# Matching antibody side chains to the surface of bL28

The site on ribosomal protein bL28 of *Orientia tsutsugamushi* posed a mixed chemical problem. Its strands, helices and loops placed nonpolar side chains beside charged ones, so a binder had to cover hydrophobic surface while compensating polar groups for the water they lost. All structures and effects described here were computed, and none was confirmed by experiment.

Target sequence: MSRVCELTGVSVQSGHNVSHSQRKTKRKFLPNLQNVSLFSDSLKKAFKFKVVARAIRTLDKVGGLDCYLLSASDKILSKFAIEVKKIIKNNGSKSS

Starting antibody Fv: VH: EVQLVESGGGLVQPGGSLRLSCAASGFEAKAGYIHWVRQAPGKGLEWVASIYFLFNHTYYADSVKGRFTISADTSKNTAYLQMNSLRAEDTAVYYCARRGIFSSFAYWGQGTLVTVSS VL: DIQMTQSPSSLSASVGDRVTITCRASQSIDNLVAWYQQKPGKAPKLLIYSTSNLQSGVPSRFSGSRSGTDFTLTISSLQPEDFATYYCQQLGSSPYTFGQGTKVEIK

Predicted starting complex, target first:
Amino acid sequence: MSRVCELTGVSVQSGHNVSHSQRKTKRKFLPNLQNVSLFSDSLKKAFKFKVVARAIRTLDKVGGLDCYLLSASDKILSKFAIEVKKIIKNNGSKSS
Amino acid sequence: EVQLVESGGGLVQPGGSLRLSCAASGFEAKAGYIHWVRQAPGKGLEWVASIYFLFNHTYYADSVKGRFTISADTSKNTAYLQMNSLRAEDTAVYYCARRGIFSSFAYWGQGTLVTVSS
Amino acid sequence: DIQMTQSPSSLSASVGDRVTITCRASQSIDNLVAWYQQKPGKAPKLLIYSTSNLQSGVPSRFSGSRSGTDFTLTISSLQPEDFATYYCQQLGSSPYTFGQGTKVEIK
């Protein structure tokens, strides 16, 4: 739950059981998530998400938070990310 | 890599018109977000206009509202700034910029000079 | 509109000096401040985002900090390539206003 990227749904693997080194693989089990403030240009505000570093590169390629959220499946997004996506959609439909 | 290239600057008389282009590469243009920032000679930076292509939302500084129009052609990966009713105070280098995901303007073009003189 | 009051407007310094430039926001903007370096005839180059985060490729002698609505860019040991004009920018709300700039000149 808390070890899942809010924007991609990727979890850091809890570990592989290799018969001879289970202890060593467990040292890498915690997700490497970082809290980042990502700016929504349409809402003119930043929102905090817990993400993996790969998500940051993806956001930059796609052109930002708004474009990413609107194209992403709700199935991979956190509840908070879905709520932000809804706000972005509502703002877009009101303005022209 | 993200690249932005401005063009269309030049010399124009007061009351005249000019169209600037910002050609973008290295990201999906239809999802792109472009800002125009200008710098008068010897002066600081001033935000001018922004377009968010996905919703066709446009935003303007008060100093240019009603005179400037920002638009985009996603098939050409290009944003435009149509500048009408130009005044001497519009003389500046015009940069296009794209916001990075941490809200800063991480990507800038080289600028194009617009000179408005009588 | 949020005003960014940048000081000083210019300074003279020698290579090796510690240089400090400040911006004061007219209201709270969280940590949403960027710092840019601009050399004559060139576009601005992003140095610092979100108050204190170093942009990729920027030397570690550059740093940023905040105290309330006061934001600071520091160059710990000035190098010859650092003589330029520096701008802060607030990104808390549109219009995304810039400070007026600080010209750093060789002494």

Binder residues are marked HC (heavy chain) or LC (light chain), and unmarked residues belong to the target. Numbering is sequential along each chain. Each design was made from the best so far, the incumbent.

## 1. CDR-H1 and CDR-L3

Modeling suggested that, upon HC Y33I and LC G92A, the binder roughly retained its affinity. Isoleucine still lay against D41 but could not keep the tyrosine's hydrogen bond to that backbone. Alanine, like glycine, only grazed K44. Neither substitution was kept.

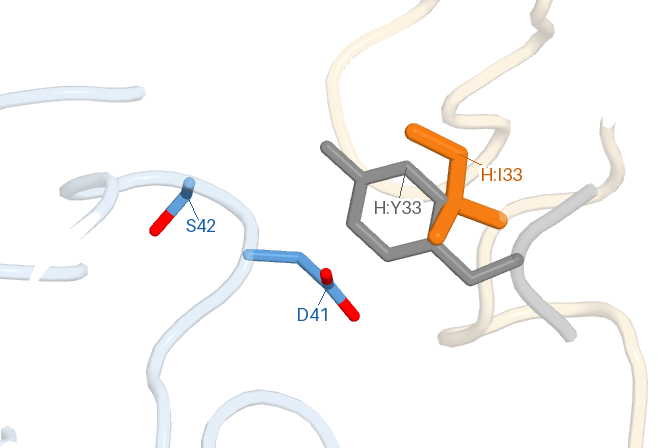
HC Y33I near D41 and S42, with the old side chain gray, the new one orange and target residues blue. These views use one predicted model apiece and draw its polar contacts as dashes; the text counts only contacts that most of the models share.

## 2. CDR-H1 and CDR-H2

As a result of HC E28D, HC F55G and HC Y59I, predicted affinity decreased. No reliable pose emerged, and the incumbent stayed. HC F55 had covered a helical patch formed by L70, I88 and G92, so removing its ring plausibly cost hydrophobic burial, although the other substitutions may have contributed.

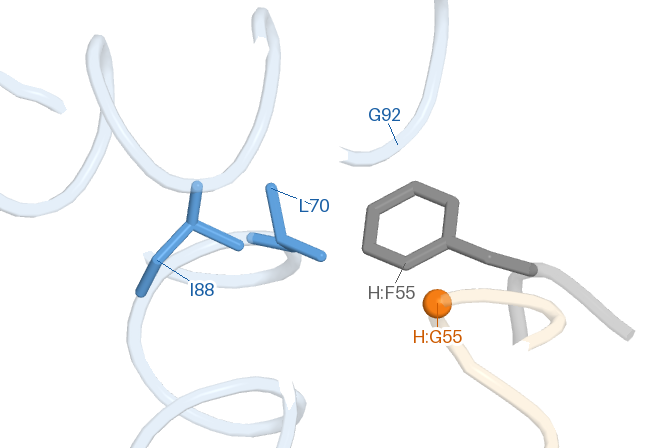
HC F55G, overlaid on the earlier pose, with L70, I88 and G92.

## 3. CDR-H2 and CDR-H3

Following HC L54F, HC F55L, HC R99Q and HC I101V, the modelled complex was less stable. Glutamine could not reproduce the salt bridge from HC R99 to D41, and the other substitutions reshaped nonpolar contacts around L70 and L38. Without a dependable pose, the cause remained unresolved. The design was dropped.

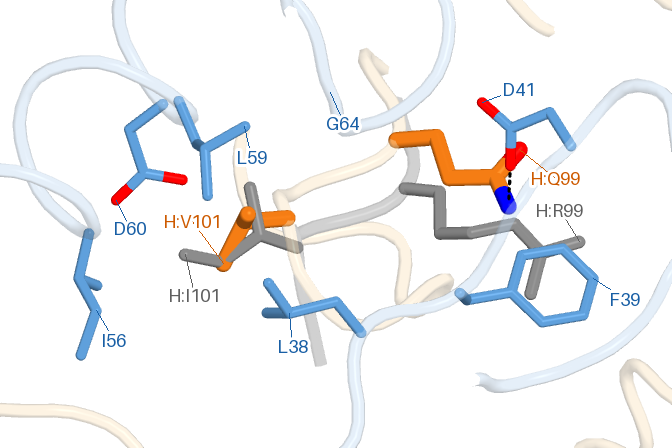
HC I101V and HC R99Q with L38, F39, D41 and D60.

## 4. CDR-H1 and CDR-H2

The predicted effect of HC A31Y, HC Y33R, HC L54I and HC F55W was to strengthen binding. Where alanine had reached only C67, HC Y31 spanned D66, C67 and L70 along a helix. HC W55 kept I88 and G92 and exchanged L70 for S42, while HC I54 lost its hold on L70. HC R33 preserved the hydrogen bond to the D41 backbone and reached K44.

Broader aromatic coverage may have outweighed the accompanying loss of the HC R99 salt bridge. All four substitutions were carried forward.

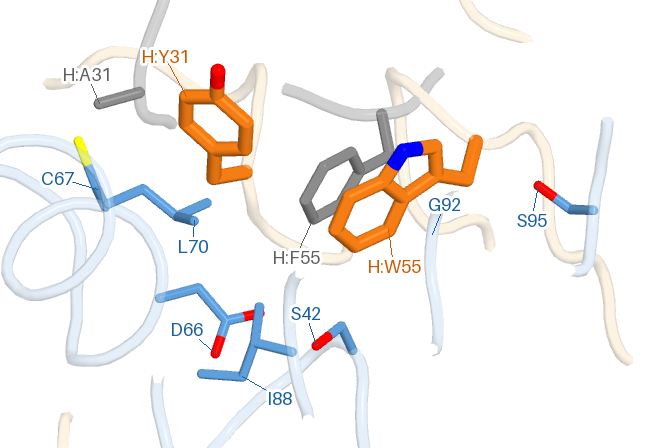
HC F55W and HC A31Y with S42, D66, C67, L70 and I88.

## 5. CDR-H3

Modeling suggested that, upon HC I101N and HC F102Y, the binder gained affinity. Asparagine kept the main-chain hydrogen bond to F39 and added bonds to the backbones of I56 and D60. HC Y102 withdrew from V36, L38 and I56, where phenylalanine had rested. The new polar contacts perhaps repaid that lost packing, and this design became the incumbent.

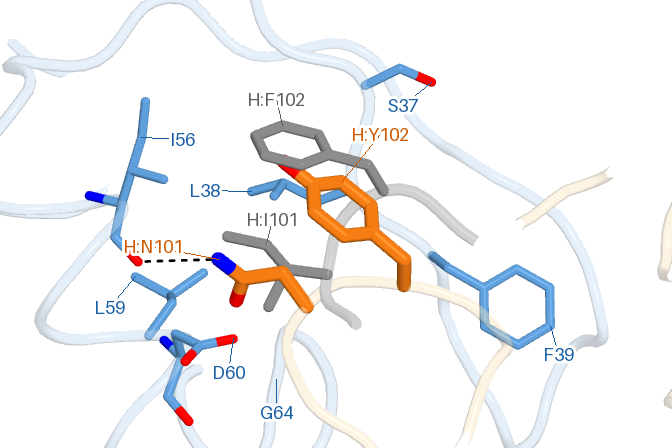
HC I101N and HC F102Y with L38, F39, I56 and D60.

## 6. CDR-H2, CDR-H3 and CDR-L3

As a result of HC Y59N, HC N101V and LC S94Y, predicted affinity increased. Valine gave up the hydrogen bonds to I56 and D60 but still met L38, L59 and D60 and paired with the F39 backbone, suggesting that the amide was dispensable. LC Y94 lay against K44, which serine had not engaged, while HC position 59 made no lasting contact either way. All three were kept.

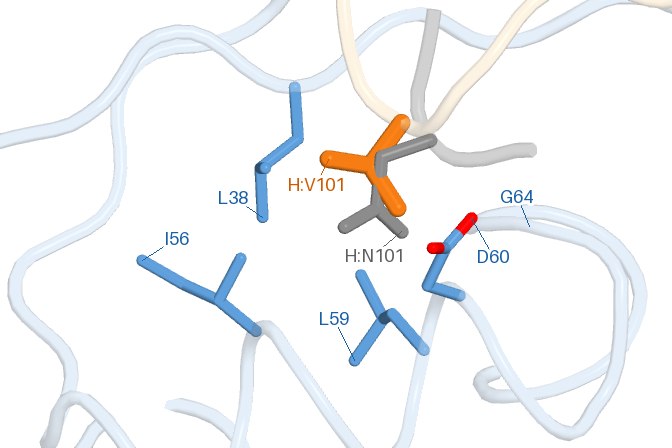
HC N101V with L38, I56, L59 and D60.

## 7. CDR-H2 and CDR-H3

Following HC N56D and HC R99Q, the modelled complex was far less stable. Its pose was uncertain, but HC R99 had rested on F39 and regained its salt bridge to D41, whereas HC N56 had no steady partner. Both substitutions made the binder more negative, which may have suited this aspartate-rich site poorly. Neither was kept.

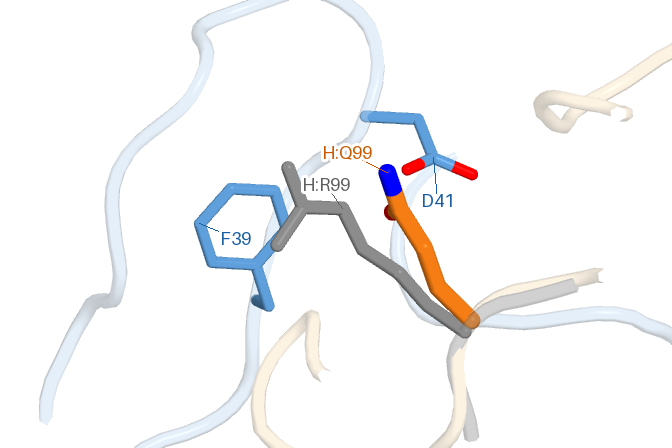
HC R99Q, overlaid on the earlier pose, with F39 and D41.

## 8. CDR-H2

The computed effect of HC Y52H and HC I54F was to weaken binding greatly. HC Y52 had touched D41, S42 and D66 and hydrogen-bonded to D66, whereas the shorter histidine reached only S42. Since HC position 54 stayed out of steady contact, the lost tyrosine was the likelier cause. The incumbent stood.

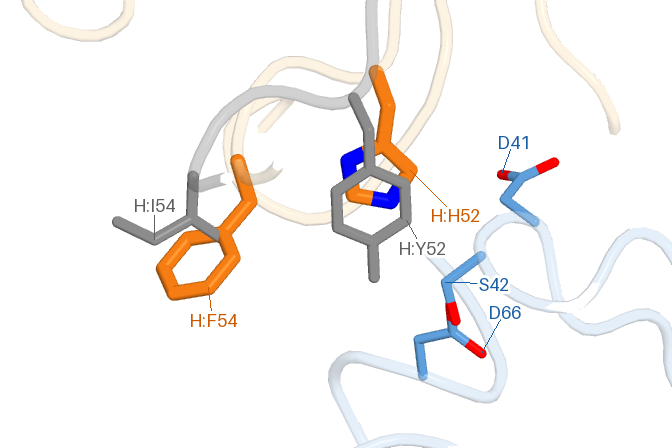
HC Y52H and HC I54F with D41, S42 and D66.

## 9. The three HC loops

Modeling suggested that, upon HC G32N, HC I54F and HC R99Q, the binder lost affinity. The pose shifted, with HC N32 bonding to the V62 backbone and HC F54 brushing L70, while glutamine surrendered the arginine's contacts with F39 and D41. The new interactions apparently did not compensate, and the design was dropped.

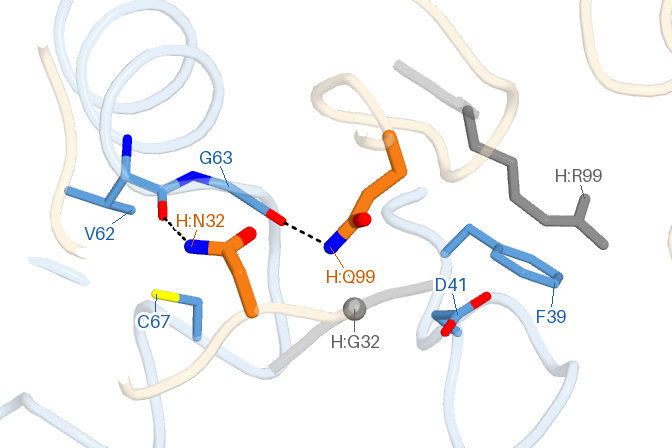
HC R99Q and HC G32N with F39, D41, V62 and C67.

## 10. The three HC loops

As a result of HC Y31F, HC W55F, HC R98K and HC Y107D, predicted affinity decreased sharply. No trustworthy pose remained. HC R98 and HC Y107 had both bonded to D60, so an aspartate at HC position 107 probably replaced a hydrogen bond with repulsion, though its effect was not isolated. The incumbent stayed.

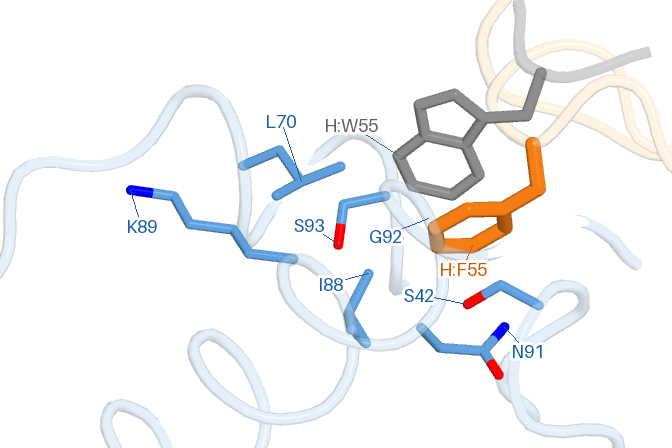
HC W55F, overlaid on the earlier pose, with S42, L70, I88 and G92.

## 11. CDR-H3

Following HC R99F and HC Y107A, the modelled complex was much less stable. Phenylalanine lay against F39 and D41 but offered the carboxylate no countercharge, and alanine lost the tyrosine's packing and hydrogen bond to D60. Depriving both aspartates of a polar partner may explain the result. Neither substitution was kept.

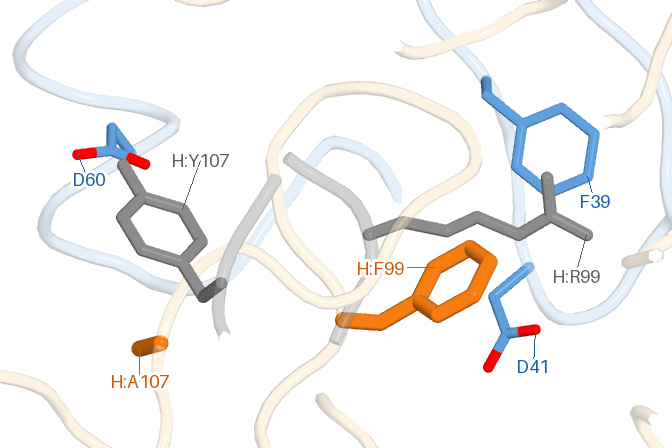
HC R99F and HC Y107A with F39, D41 and D60.

## 12. CDR-H3

The predicted effect of HC S103G was to strengthen binding. Local contacts did not explain this, since both residues merely skimmed F39. Elsewhere, HC H57 reached G92, HC W55 left S42 and HC R99 lost its salt bridge. Glycine may have allowed a more favorable loop conformation, and it was carried forward.

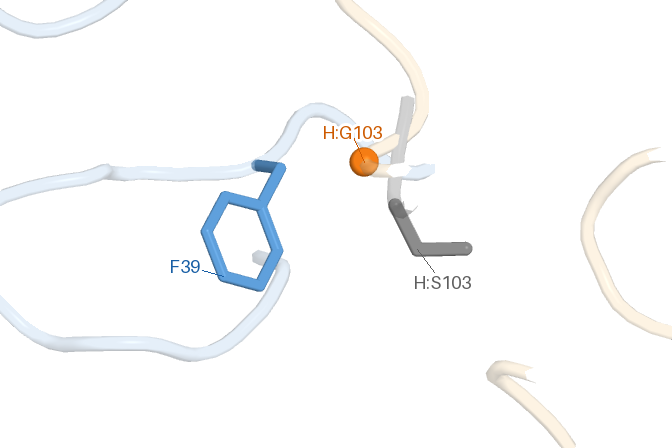
HC S103G beside F39.

## 13. CDR-H1 and CDR-H3

Modeling suggested that, upon HC G26S, HC R99N, HC G100L and HC Y102F, the binder lost much of its affinity. It could not be placed reliably. Shortening HC R99 may have uncovered F39, and leucine may have crowded the loop where glycine had sat near D60. The incumbent stood.

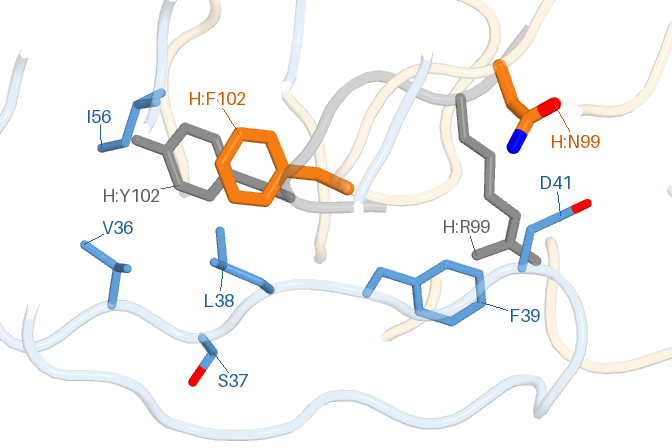
HC Y102F and HC R99N with L38, F39 and D41.

## 14. CDR-H1 and CDR-H2

As a result of HC F27I, HC E28G and HC Y52L, computed affinity fell steeply. Leucine, like histidine earlier, kept S42 but lost D41 and D66, again suggesting a need for tyrosine's reach and hydroxyl. However, HC I27 also left G63, and HC R98 lost its salt bridge to D60. The design was dropped.

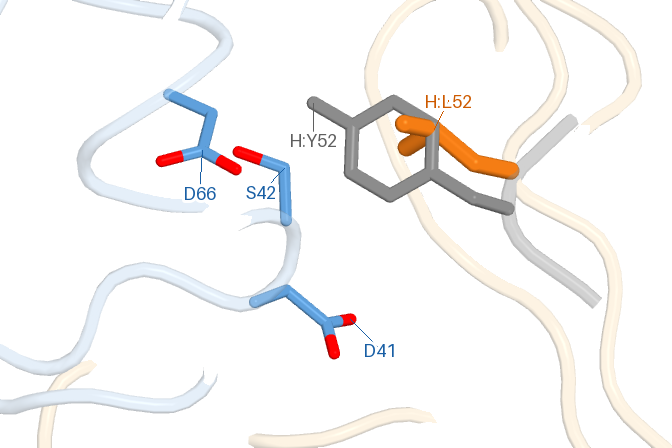
HC Y52L with D41, S42 and D66.

## 15. The three HC loops

Following HC F27N, HC Y52F, HC T58P and HC Y102A, the modelled complex was far less stable. The substitutions removed rings that had met G63 and L38, deleted the hydroxyl that had bonded to D66, and introduced a proline that could distort CDR-H2. No reliable pose was available to distinguish these explanations, and the incumbent stayed.

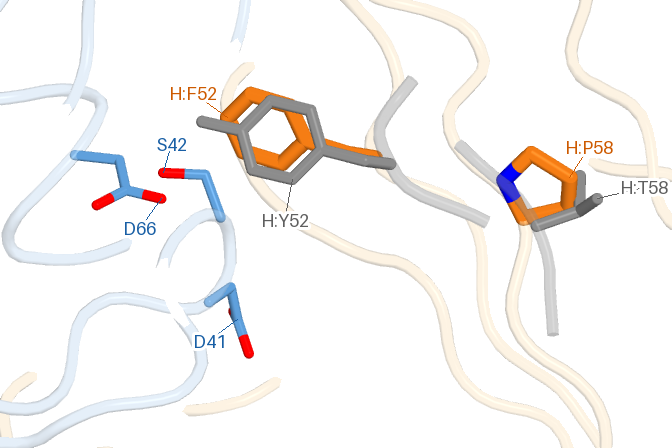
HC Y52F and HC T58P with D41, S42 and D66.

## 16. CDR-H1

The predicted effect of HC G32N was to weaken binding greatly. Glycine had only grazed D41, whereas asparagine bonded to the V62 backbone and met G63 and C67, and HC R99 recovered its salt bridge. Neighboring HC R33, however, lost its main-chain hydrogen bond to D41, as in design 9. The added side chain may therefore have displaced the loop at a cost exceeding these gains. It was not kept.

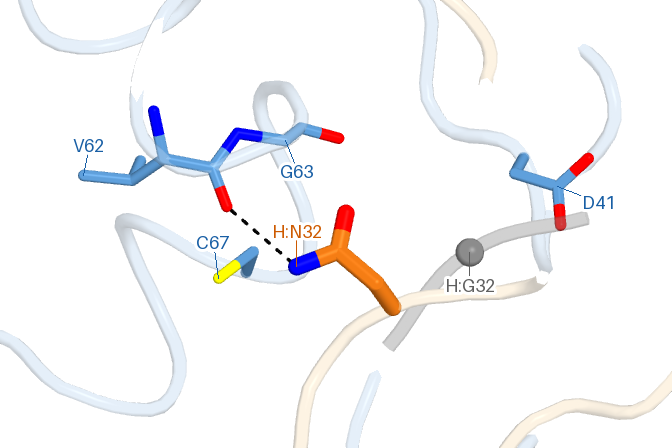
HC G32N with D41, V62, G63 and C67.

## 17. CDR-H1, CDR-H3 and CDR-L3

Modeling suggested that, upon HC Y31A, HC R98G and LC Y96T, the binder suffered a large loss of affinity. Alanine abandoned D66, C67 and L70, and glycine lost the arginine's grip on D60. LC position 96 had no lasting target contact either way, making the HC truncations the likelier causes. The incumbent stood.

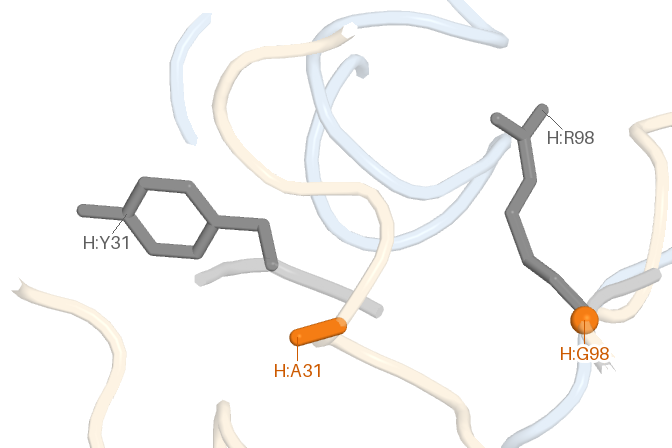
HC Y31A and HC R98G, with the earlier binder overlaid on the new pose.

## What the predictions favored

Design 12 was the best overall, with a confidently modelled interface and far better predicted binding than the starting antibody.

Its sequence: VH: EVQLVESGGGLVQPGGSLRLSCAASGFEAKYGRIHWVRQAPGKGLEWVASIYFIWNHTNYADSVKGRFTISADTSKNTAYLQMNSLRAEDTAVYYCARRGVYGSFAYWGQGTLVTVSS VL: DIQMTQSPSSLSASVGDRVTITCRASQSIDNLVAWYQQKPGKAPKLLIYSTSNLQSGVPSRFSGSRSGTDFTLTISSLQPEDFATYYCQQLGSYPYTFGQGTKVEIK

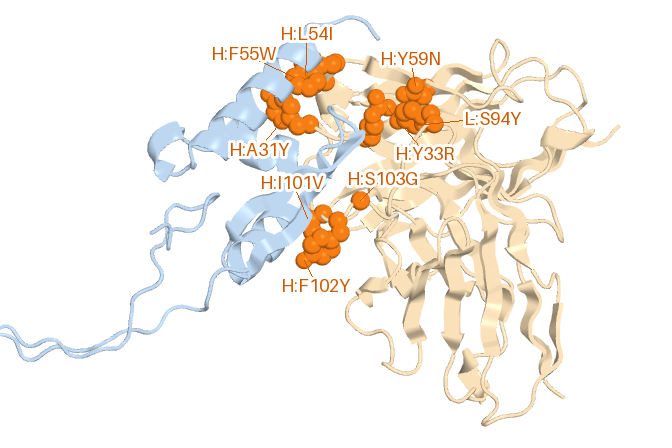
The whole final complex, with the target pale blue, the binder pale orange and side chains differing from the start as orange spheres.

The predictions favored polar partners for the target's aspartates: HC R98 and HC Y107 for D60, HC R33 for D41, and HC Y52 for D66. Large aromatics suited the helical surfaces, with HC Y31 over C67 and L70 and HC W55 over I88 and G92, while LC Y94 covered K44. HC position 101 accommodated isoleucine, asparagine or valine, each pairing with the F39 backbone. Most of these preferences were inferred from grouped substitutions, and only those for glycine at HC positions 32 and 103 were tested alone.

The predictions argued against adding negative charge near the aspartates, shortening HC Y52, or gaining contacts at the apparent expense of loop geometry. They also favored keeping arginine over F39 at HC position 99, since every design that replaced it fared worse, even though its salt bridge appeared dispensable.